# Nanobody mutations against a Vibrio HPt domain-containing protein

Target, an HPt domain-containing protein from Vibrio: MMPENERLVIQQETHYFIQELCDGDVDDALGLIEELSVHANTLIRDSDSKSHLDSAIHKISGSCGVMGFDTLAATLKHLQRNASSSSLIAEQFNTMLARYISLIKSEY

Starting nanobody, numbered sequentially along the chain: QLQLVESGGGLVQAGGSMRLSCAASGSTPARIWGWHRQAPGKQRELVAAILKSNTDYDDSVKGRFTISRDNTKNTVYLQMNSLKVEDTAVYYCARSYDILSSDGYWGQGTQVTVSS

Backbone model:
Amino acid sequence: MMPENERLVIQQETHYFIQELCDGDVDDALGLIEELSVHANTLIRDSDSKSHLDSAIHKISGSCGVMGFDTLAATLKHLQRNASSSSLIAEQFNTMLARYISLIKSEY
Amino acid sequence: QLQLVESGGGLVQAGGSMRLSCAASGSTPARIWGWHRQAPGKQRELVAAILKSNTDYDDSVKGRFTISRDNTKNTVYLQMNSLKVEDTAVYYCARSYDILSSDGYWGQGTQVTVSS
Repeated sequence: MMPENERLVIQQETHYFIQELCDGDVDDALGLIEELSVHANTLIRDSDSKSHLDSAIHKISGSCGVMGFDTLAATLKHLQRNASSSSLIAEQFNTMLARYISLIKSEY
Repeated sequence: QLQLVESGGGLVQAGGSMRLSCAASGSTPARIWGWHRQAPGKQRELVAAILKSNTDYDDSVKGRFTISRDNTKNTVYLQMNSLKVEDTAVYYCARSYDILSSDGYWGQGTQVTVSS
């Protein structure tokens, strides 16, 4: 279960992403987030060393940040600092990203 | 078809400043501008990105580099201050839907060399 304050922040980030960054275009917003999902999972899956995984997390966090998904970006950096496995990082990334997607599909 | 042309690179002493420009000709629905750099023997890495009003920076340049855009000139800029020798690289601008993918539009690059 997600803490209540984190859920509120994710809702605010999703609203900003759709309304301010995507000009209210839900289909455009879903397209951007789907591209993020596909490419991020490919980068994580293809990481075959700590160095490559660190590089992947750096890129993914940057993409999340420019899209305003600051909570997701921070989670990835936290997992990186804790030397988390690529499988745990992918699981957490996909779980959190699904929350953004669910909000877009249910509330917009 | 979109074409991107970088300019403004060159030689600069450590501690100095430099402004890169990237002008786009043509149009694209791709909405993200990015500056990337590649030092010899290194992977190309994202330096800064801008989507509408929202920006993100690599930690190594945060506070020193500023990305900005001028929509009337279809141009993106990278203002680089307090330059270090490790900033030496070929700098590329890019326009894409996703800054993780190499499938976007890329310029041919401009060399930045920071001397001690």

All structures and binding changes here were predicted by a model, not measured.

## CDR3 and the target helices

Round 1 made Y97R in the binder's CDR3, which was predicted to give a better binder than the starting design. Y97 had only grazed target L32, whereas arginine lay against target E35 and formed a salt bridge. Binder D98 also lost its close approach to the like charge of E35 and gained a hydrogen bond to target S63, so a better charge balance probably helped. This variant became the reference, the best design so far.

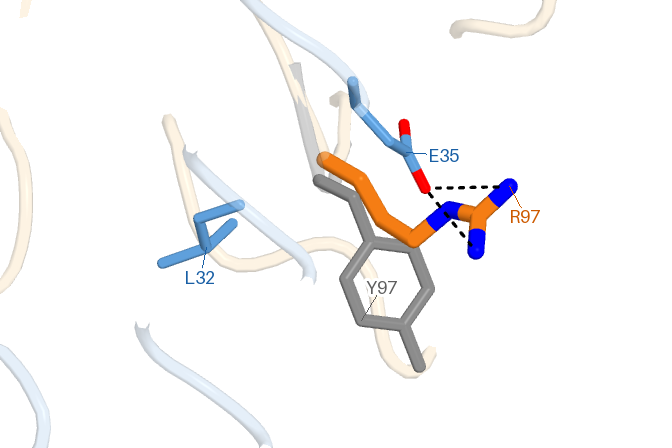
Y97R beside target L32 and E35, with the old side chain gray, the new one orange and target residues blue. In every panel, a dashed line is a polar contact in that particular model; the description keeps to bonds found in a majority of the models.

Given L100D in CDR3 in round 2, the model expected greatly diminished binding. Leucine had nestled among target H39, A40, L43, K59, I60 and S63, and the variant could not be placed reliably. Putting a charge into this partly nonpolar pocket may have been too costly in this version of the loop. L100 was kept.

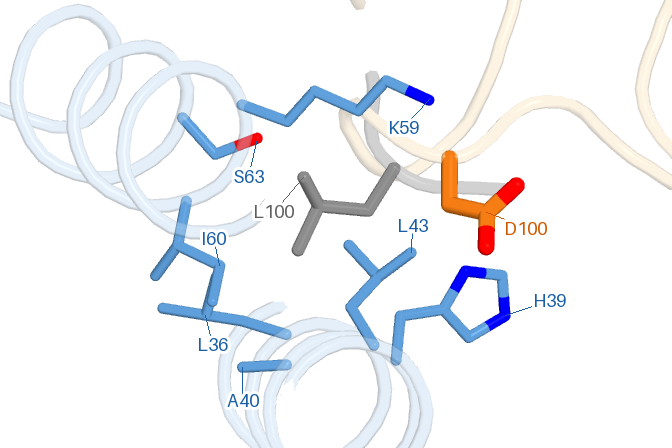
L100D among target L36, H39, A40, L43, K59, I60 and S63.

For round 3, with D56G in CDR2 and L100I, the predicted verdict was steady binding. Glycine gave up aspartate's contacts with target G62 and G65 and only skimmed V66. Isoleucine retained leucine's partners except target S63, which also lost its hydrogen bond to binder D98. This suggested that D56 contributed little and that the pocket accepted another aliphatic residue. Neither mutation was carried forward.

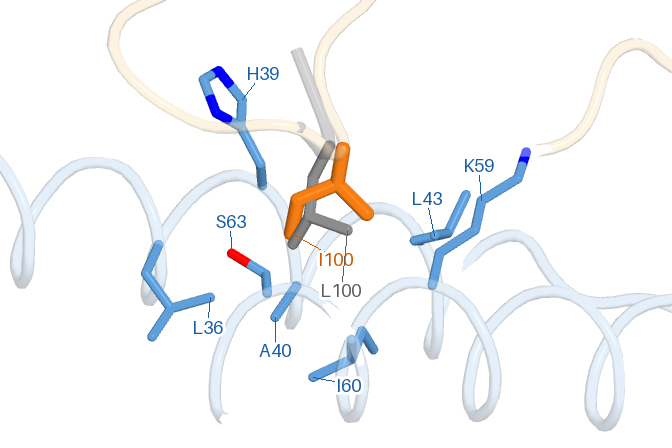
L100I with target H39, A40, L43, K59, I60 and S63.

## The surface around target L21, V66 and M67

Round 4 combined R31Y and I32Y in CDR1 with N54I in CDR2, and was predicted to strongly disfavor complex formation. In the reference, R31 had a salt bridge to target D28 and a hydrogen bond to the L21 backbone, while I32 lightly touched target V66 and M67. N54 had hydrogen-bonded to the backbone of target G65 and V66, which an isoleucine side chain cannot do. No dependable pose emerged, no mutation could be blamed alone, and all were dropped.

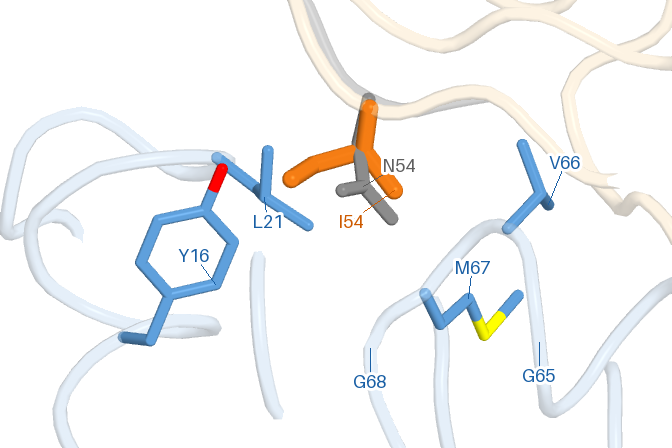
N54I, laid onto the earlier design's pose, near target Y16, L21, G65 and V66.

Relative to the reference, D56Y and D98L in round 5 made the modelled interaction stronger. Tyrosine covered the same target G62, G65 and V66 as aspartate, where the glycines leave a flat helix face that plausibly suits a ring. In CDR3, L98 traded hydrogen bonds to target H39 and S63 for packing against E35, L36 and M67. Either replacement of an acid could have helped, and both entered the reference.

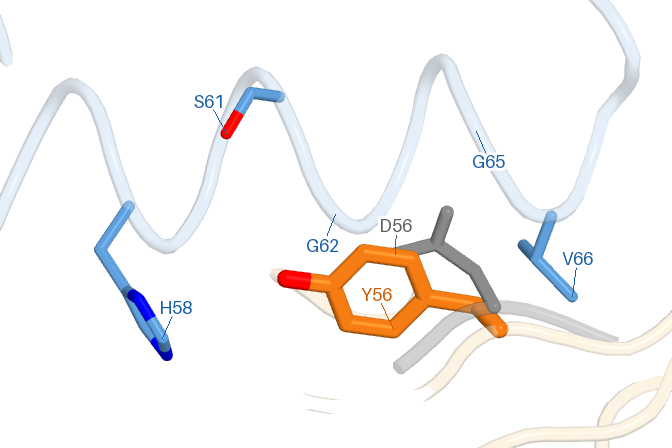
D56Y beside target H58, S61, G62, G65 and V66.

When K52V was introduced into CDR2 in round 6, binding was predicted to weaken. Lysine had formed a salt bridge with target D23, hydrogen-bonded to the E20 backbone and rested against L21. Valine kept only the L21 contact, while binder L51 replaced A49 against target V66. The lost polar contacts probably mattered in this setting, and K52 stayed.

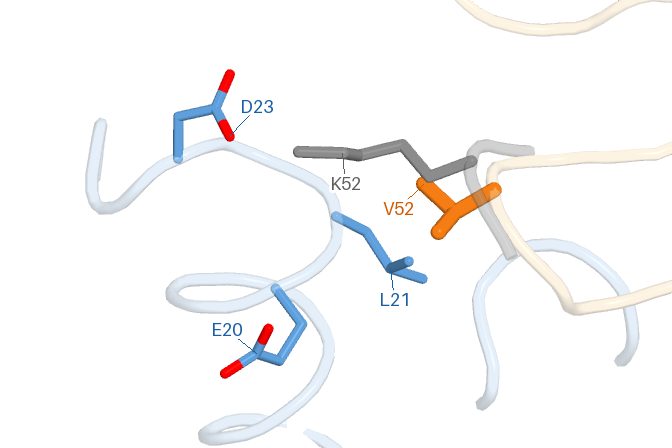
K52V next to target E20, L21 and D23.

## The target's G62–V66 face and the region around E35

Round 7 paired the reversion Y56D with R97Q and was predicted to leave a poorer binder than the reference. Position 56 lost its contact with target G62. R97 had by now been forming salt bridges with target D28 and E35 and touching L32, but neutral glutamine scarcely reached E35. New contacts from binder R31 to target L32 and binder Q43 to target H52 apparently did not compensate. The pair was discarded.

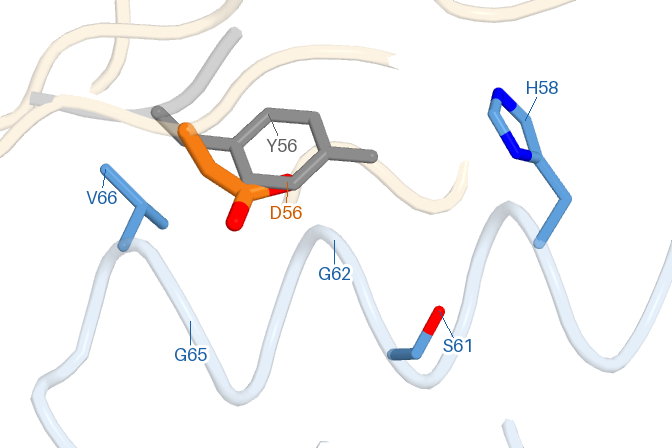
Y56D with target G62, G65 and V66.

Given K52S, L98I and L100D in round 8, the model expected essentially unaltered binding. S52 only brushed target E20, and I98 exchanged target M67 for H39. D100 formed a salt bridge with target K59, while binder I99 gained a backbone hydrogen bond to target H39 and contact with G62. A rearranged CDR3 may thus have absorbed both the loss of lysine and an aspartate that had been very damaging in round 2. The reference did not change.

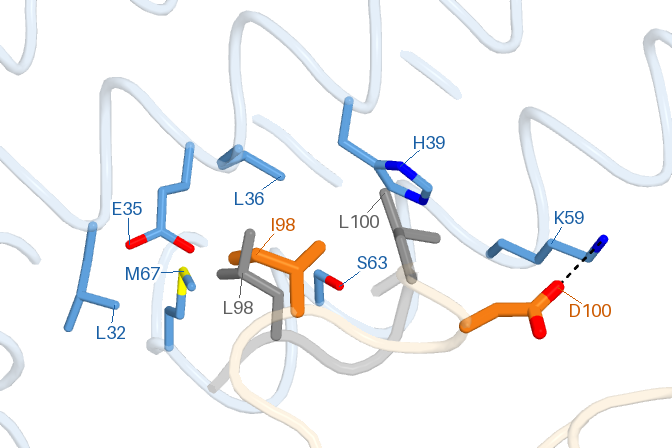
L98I and L100D among target E35, L36, H39, K59 and M67.

The computed verdict on round 9, R31L with Y56F, was worsened binding. Leucine could not replace arginine's salt bridge to target D28 and made only glancing contact with L21 and L32. Phenylalanine stayed on target G62 but left G65 and V66. Either the missing charge or the missing hydroxyl could have been responsible, and neither mutation was kept.

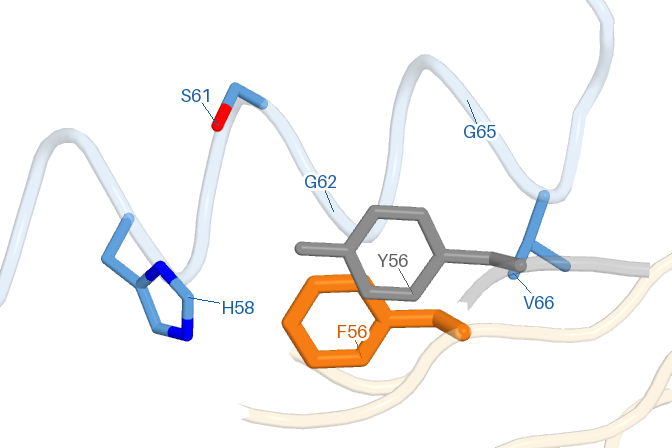
Y56F beside target G62, G65 and V66.

Round 10 made L98K and L100V, which likely disfavored complex formation by a wide margin. The model found no trustworthy placement for the variant. L98 had lain against target E35, L36 and M67, where nonpolar neighbors may have outweighed any attraction between lysine and E35. Valine would also reach less far than leucine toward target L43 and I60. Both leucines remained.

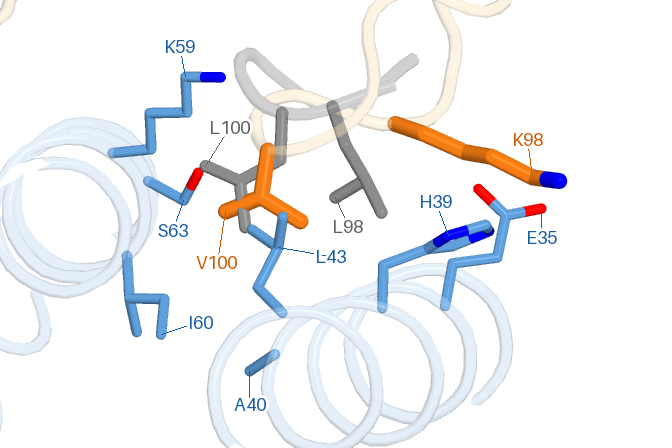
L98K and L100V with target E35, H39, L43, K59 and I60.

## The loops around target S63 and V66

In round 11, the CDR3 mutations S96T, I99P and S102D made the predicted interaction stronger than the reference's. Proline touched target S63 and V66 just as isoleucine had, and positions 96 and 102 had no consistent target contact before or after. Binder L98 gained contact with target L32. Proline may have stiffened the loop in a useful shape, but its effect was not isolated. All three joined the reference.

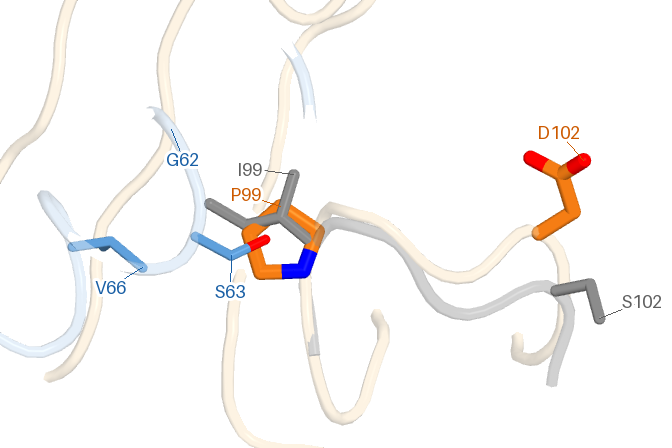
I99P and S102D, with target G62, S63 and V66.

With I32W in CDR1 and S53L in CDR2 introduced in round 12, binding was expected to weaken sharply. Tryptophan pressed against target V66 and M67, where isoleucine had just grazed V66, and L53 lost serine's faint contact with target Y16. Meanwhile, binder framework residue Q43 lost its hydrogen bond to target S55, and binder E45 and L46 lost contacts with target H58. The bulky ring may have tilted the framework away. Both mutations were dropped.

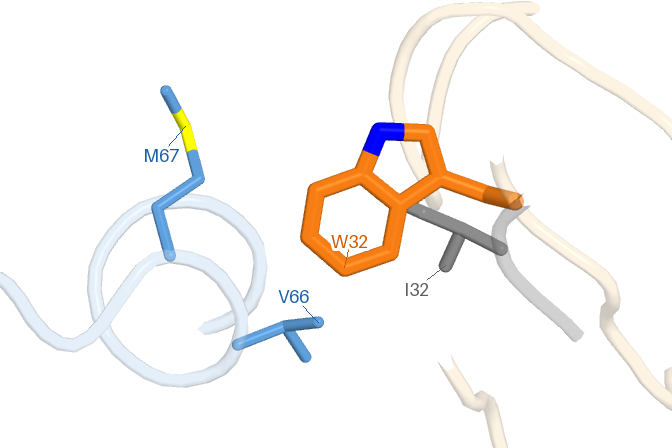
I32W next to target V66 and M67.

Round 13, N54M with L100E, was predicted to yield a far poorer binder than the reference. Methionine touched target Y16 and V66 but lacked asparagine's hydrogen bonds to the G65 and V66 backbone. Glutamate retained only target K59 from leucine's pocket and lost the backbone hydrogen bond to S63. Framework contacts with target H58 and G62 also disappeared. Both loops seemed to have lost an anchor, and the reference stood.

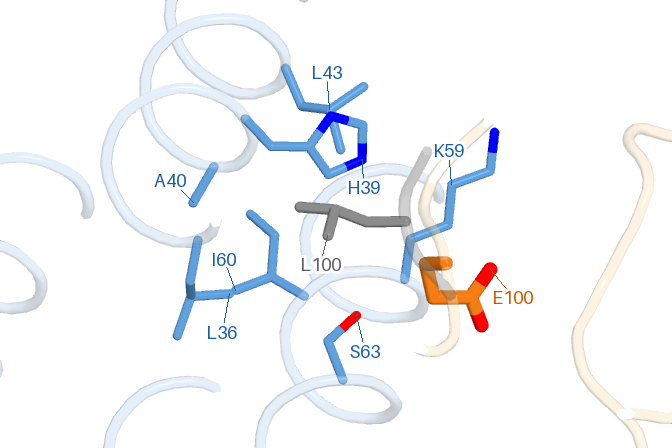
L100E among target L36, H39, A40, L43, K59, I60 and S63.

## CDR1 and the other binding loops

Given P29T and A30L in CDR1 and T55A in CDR2 in round 14, the model expected improved binding. None of these positions had a persistent contact with the target in either design, so the contacts did not explain the gain. An indirect effect on loop shape was possible. The three were carried forward together as the new reference.

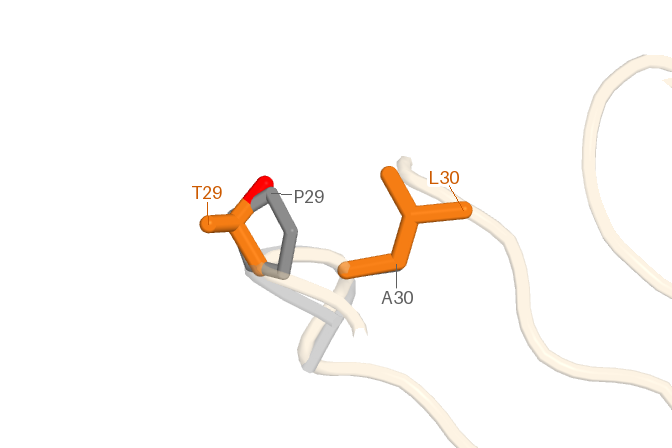
P29T and A30L, with no target residue close enough to be drawn.

For R31I, Y56R and L98Y in round 15, the predicted verdict was much worsened binding. The mutations removed the arginine paired with target D28, put a flexible cation in place of the ring on target G62, G65 and V66, and enlarged the side chain fitted against target L32, E35, L36 and M67. Any of these could have hurt, but there was no reliable structure in which to inspect the new contacts. None was retained.

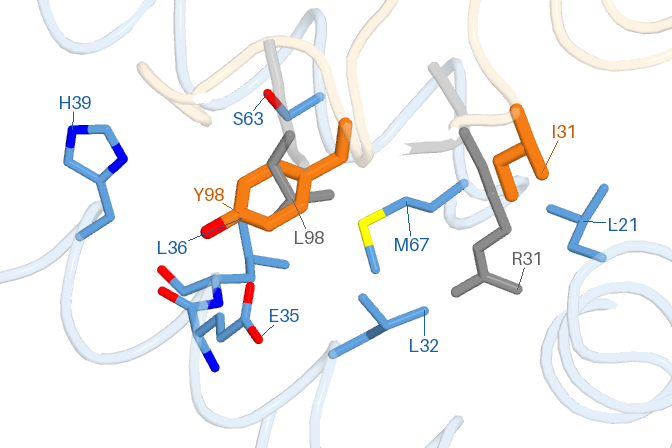
R31I and L98Y with target L21, L32, E35, L36 and M67.

## CDR2 and CDR3 along the target's H58–M67 helix

Round 16 combined Y56F with P99L and was predicted to heavily disfavor complex formation. Phenylalanine again lost target G65. L99 kept proline's contacts with target S63 and V66 and made a backbone hydrogen bond to S63, but binder L100 lost its own bond to that serine. Binder L98 also left target M67, and binder D59 lost its salt bridge to target K77. These scattered losses suggested a shifted fit, and the reference was retained.

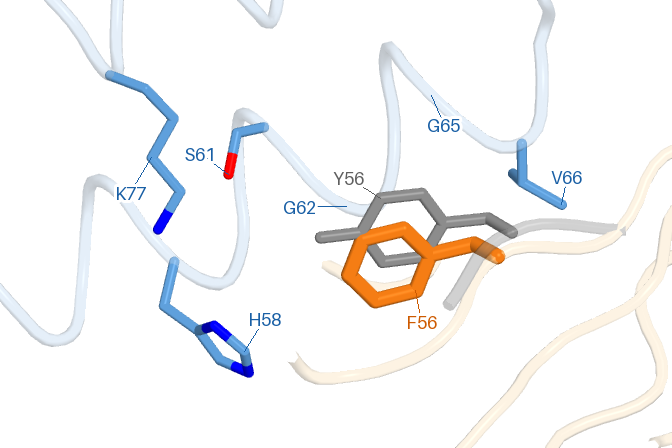
Y56F near target G62, G65, V66 and K77.

Relative to the reference, Y56W, P99K and L100Y in round 17 made the computed interaction far weaker. Tryptophan kept tyrosine's partners and added target S61. However, K99 left target S63 and V66 for a backbone hydrogen bond to H39, and Y100 gave up leucine's pocket, only skimming target H39. The damage therefore seemed to lie in CDR3, perhaps because tyrosine was too large for the pocket. The set was discarded.

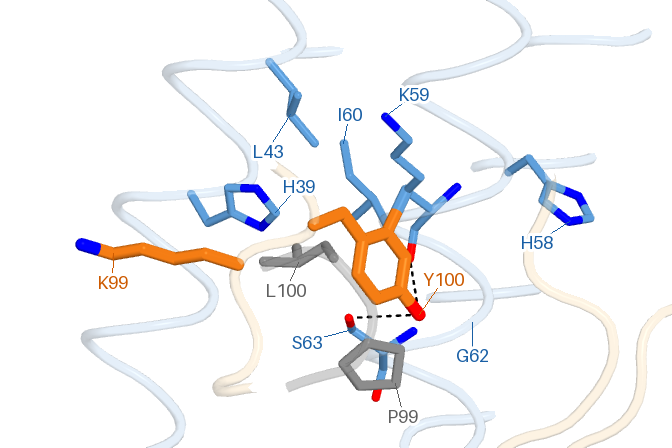
P99K and L100Y with target H39, L43, K59, I60 and S63.

When round 18 introduced T28S in CDR1 along with K52G and Y56N, binding was predicted to weaken greatly. Position 28 had no stable target contact either way. Glycine lost lysine's polar links to target E20 and D23, asparagine lost target G65, and the framework let go of contacts with target S55, H58 and G62. Added packing by binder R31 and L51 apparently could not offset this, and the mutations were not kept.

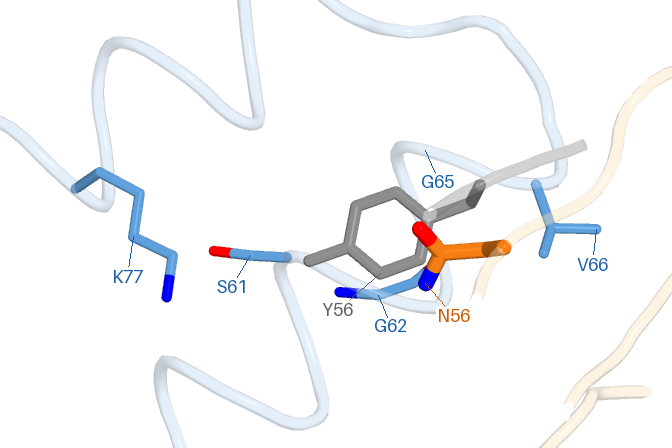
Y56N beside target S61, G62, G65, V66 and K77.

## The whole interface

The best design overall came from round 14 and carried P29T, A30L, T55A, D56Y, S96T, Y97R, D98L, I99P and S102D. It was predicted to bind far better than the starting nanobody, with a confidently modelled interface.

Final sequence: QLQLVESGGGLVQAGGSMRLSCAASGSTTLRIWGWHRQAPGKQRELVAAILKSNAYYDDSVKGRFTISRDNTKNTVYLQMNSLKVEDTAVYYCARTRLPLSDDGYWGQGTQVTVSS

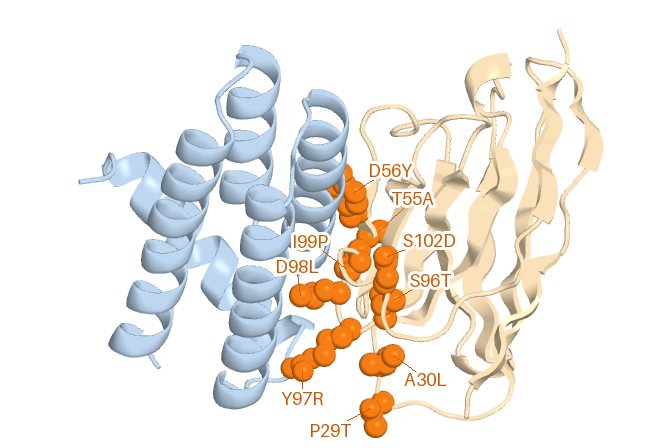
The final complex, with the target pale blue, the binder pale orange and side chains that differ from the start as orange spheres.

In CDR3, the predictions favored arginine at 97 beside target E35, although the final model showed packing there without the earlier salt bridge. They favored compact nonpolar residues after it: L98 against target L32, L36 and M67, P99 over target S63 and V66, and L100 in the pocket formed by target H39, A40, K59 and I60. Isoleucine appeared tolerable at 100.

In CDR2, they favored tyrosine at 56 on the target's flat G62–V66 face, asparagine at 54 to hydrogen-bond to the target backbone, and lysine at 52 facing target D23. Arginine at 31 in CDR1 similarly paired with target D28. Binder Q43, E45, L46, D58 and D59 extended the interface to target S55, H58 and K77, but were never mutated.

The predictions generally disfavored removing the positive charges at 31, 52 and 97, adding bulk at 32, and placing charged or aromatic residues at 98 to 100. Serine at 52 and aspartate at 100 were tolerated only in a combination with I98, and brought no gain. Only Y97R, L100D and K52V were tested alone, so the other preferences remain inferences from mutations made together.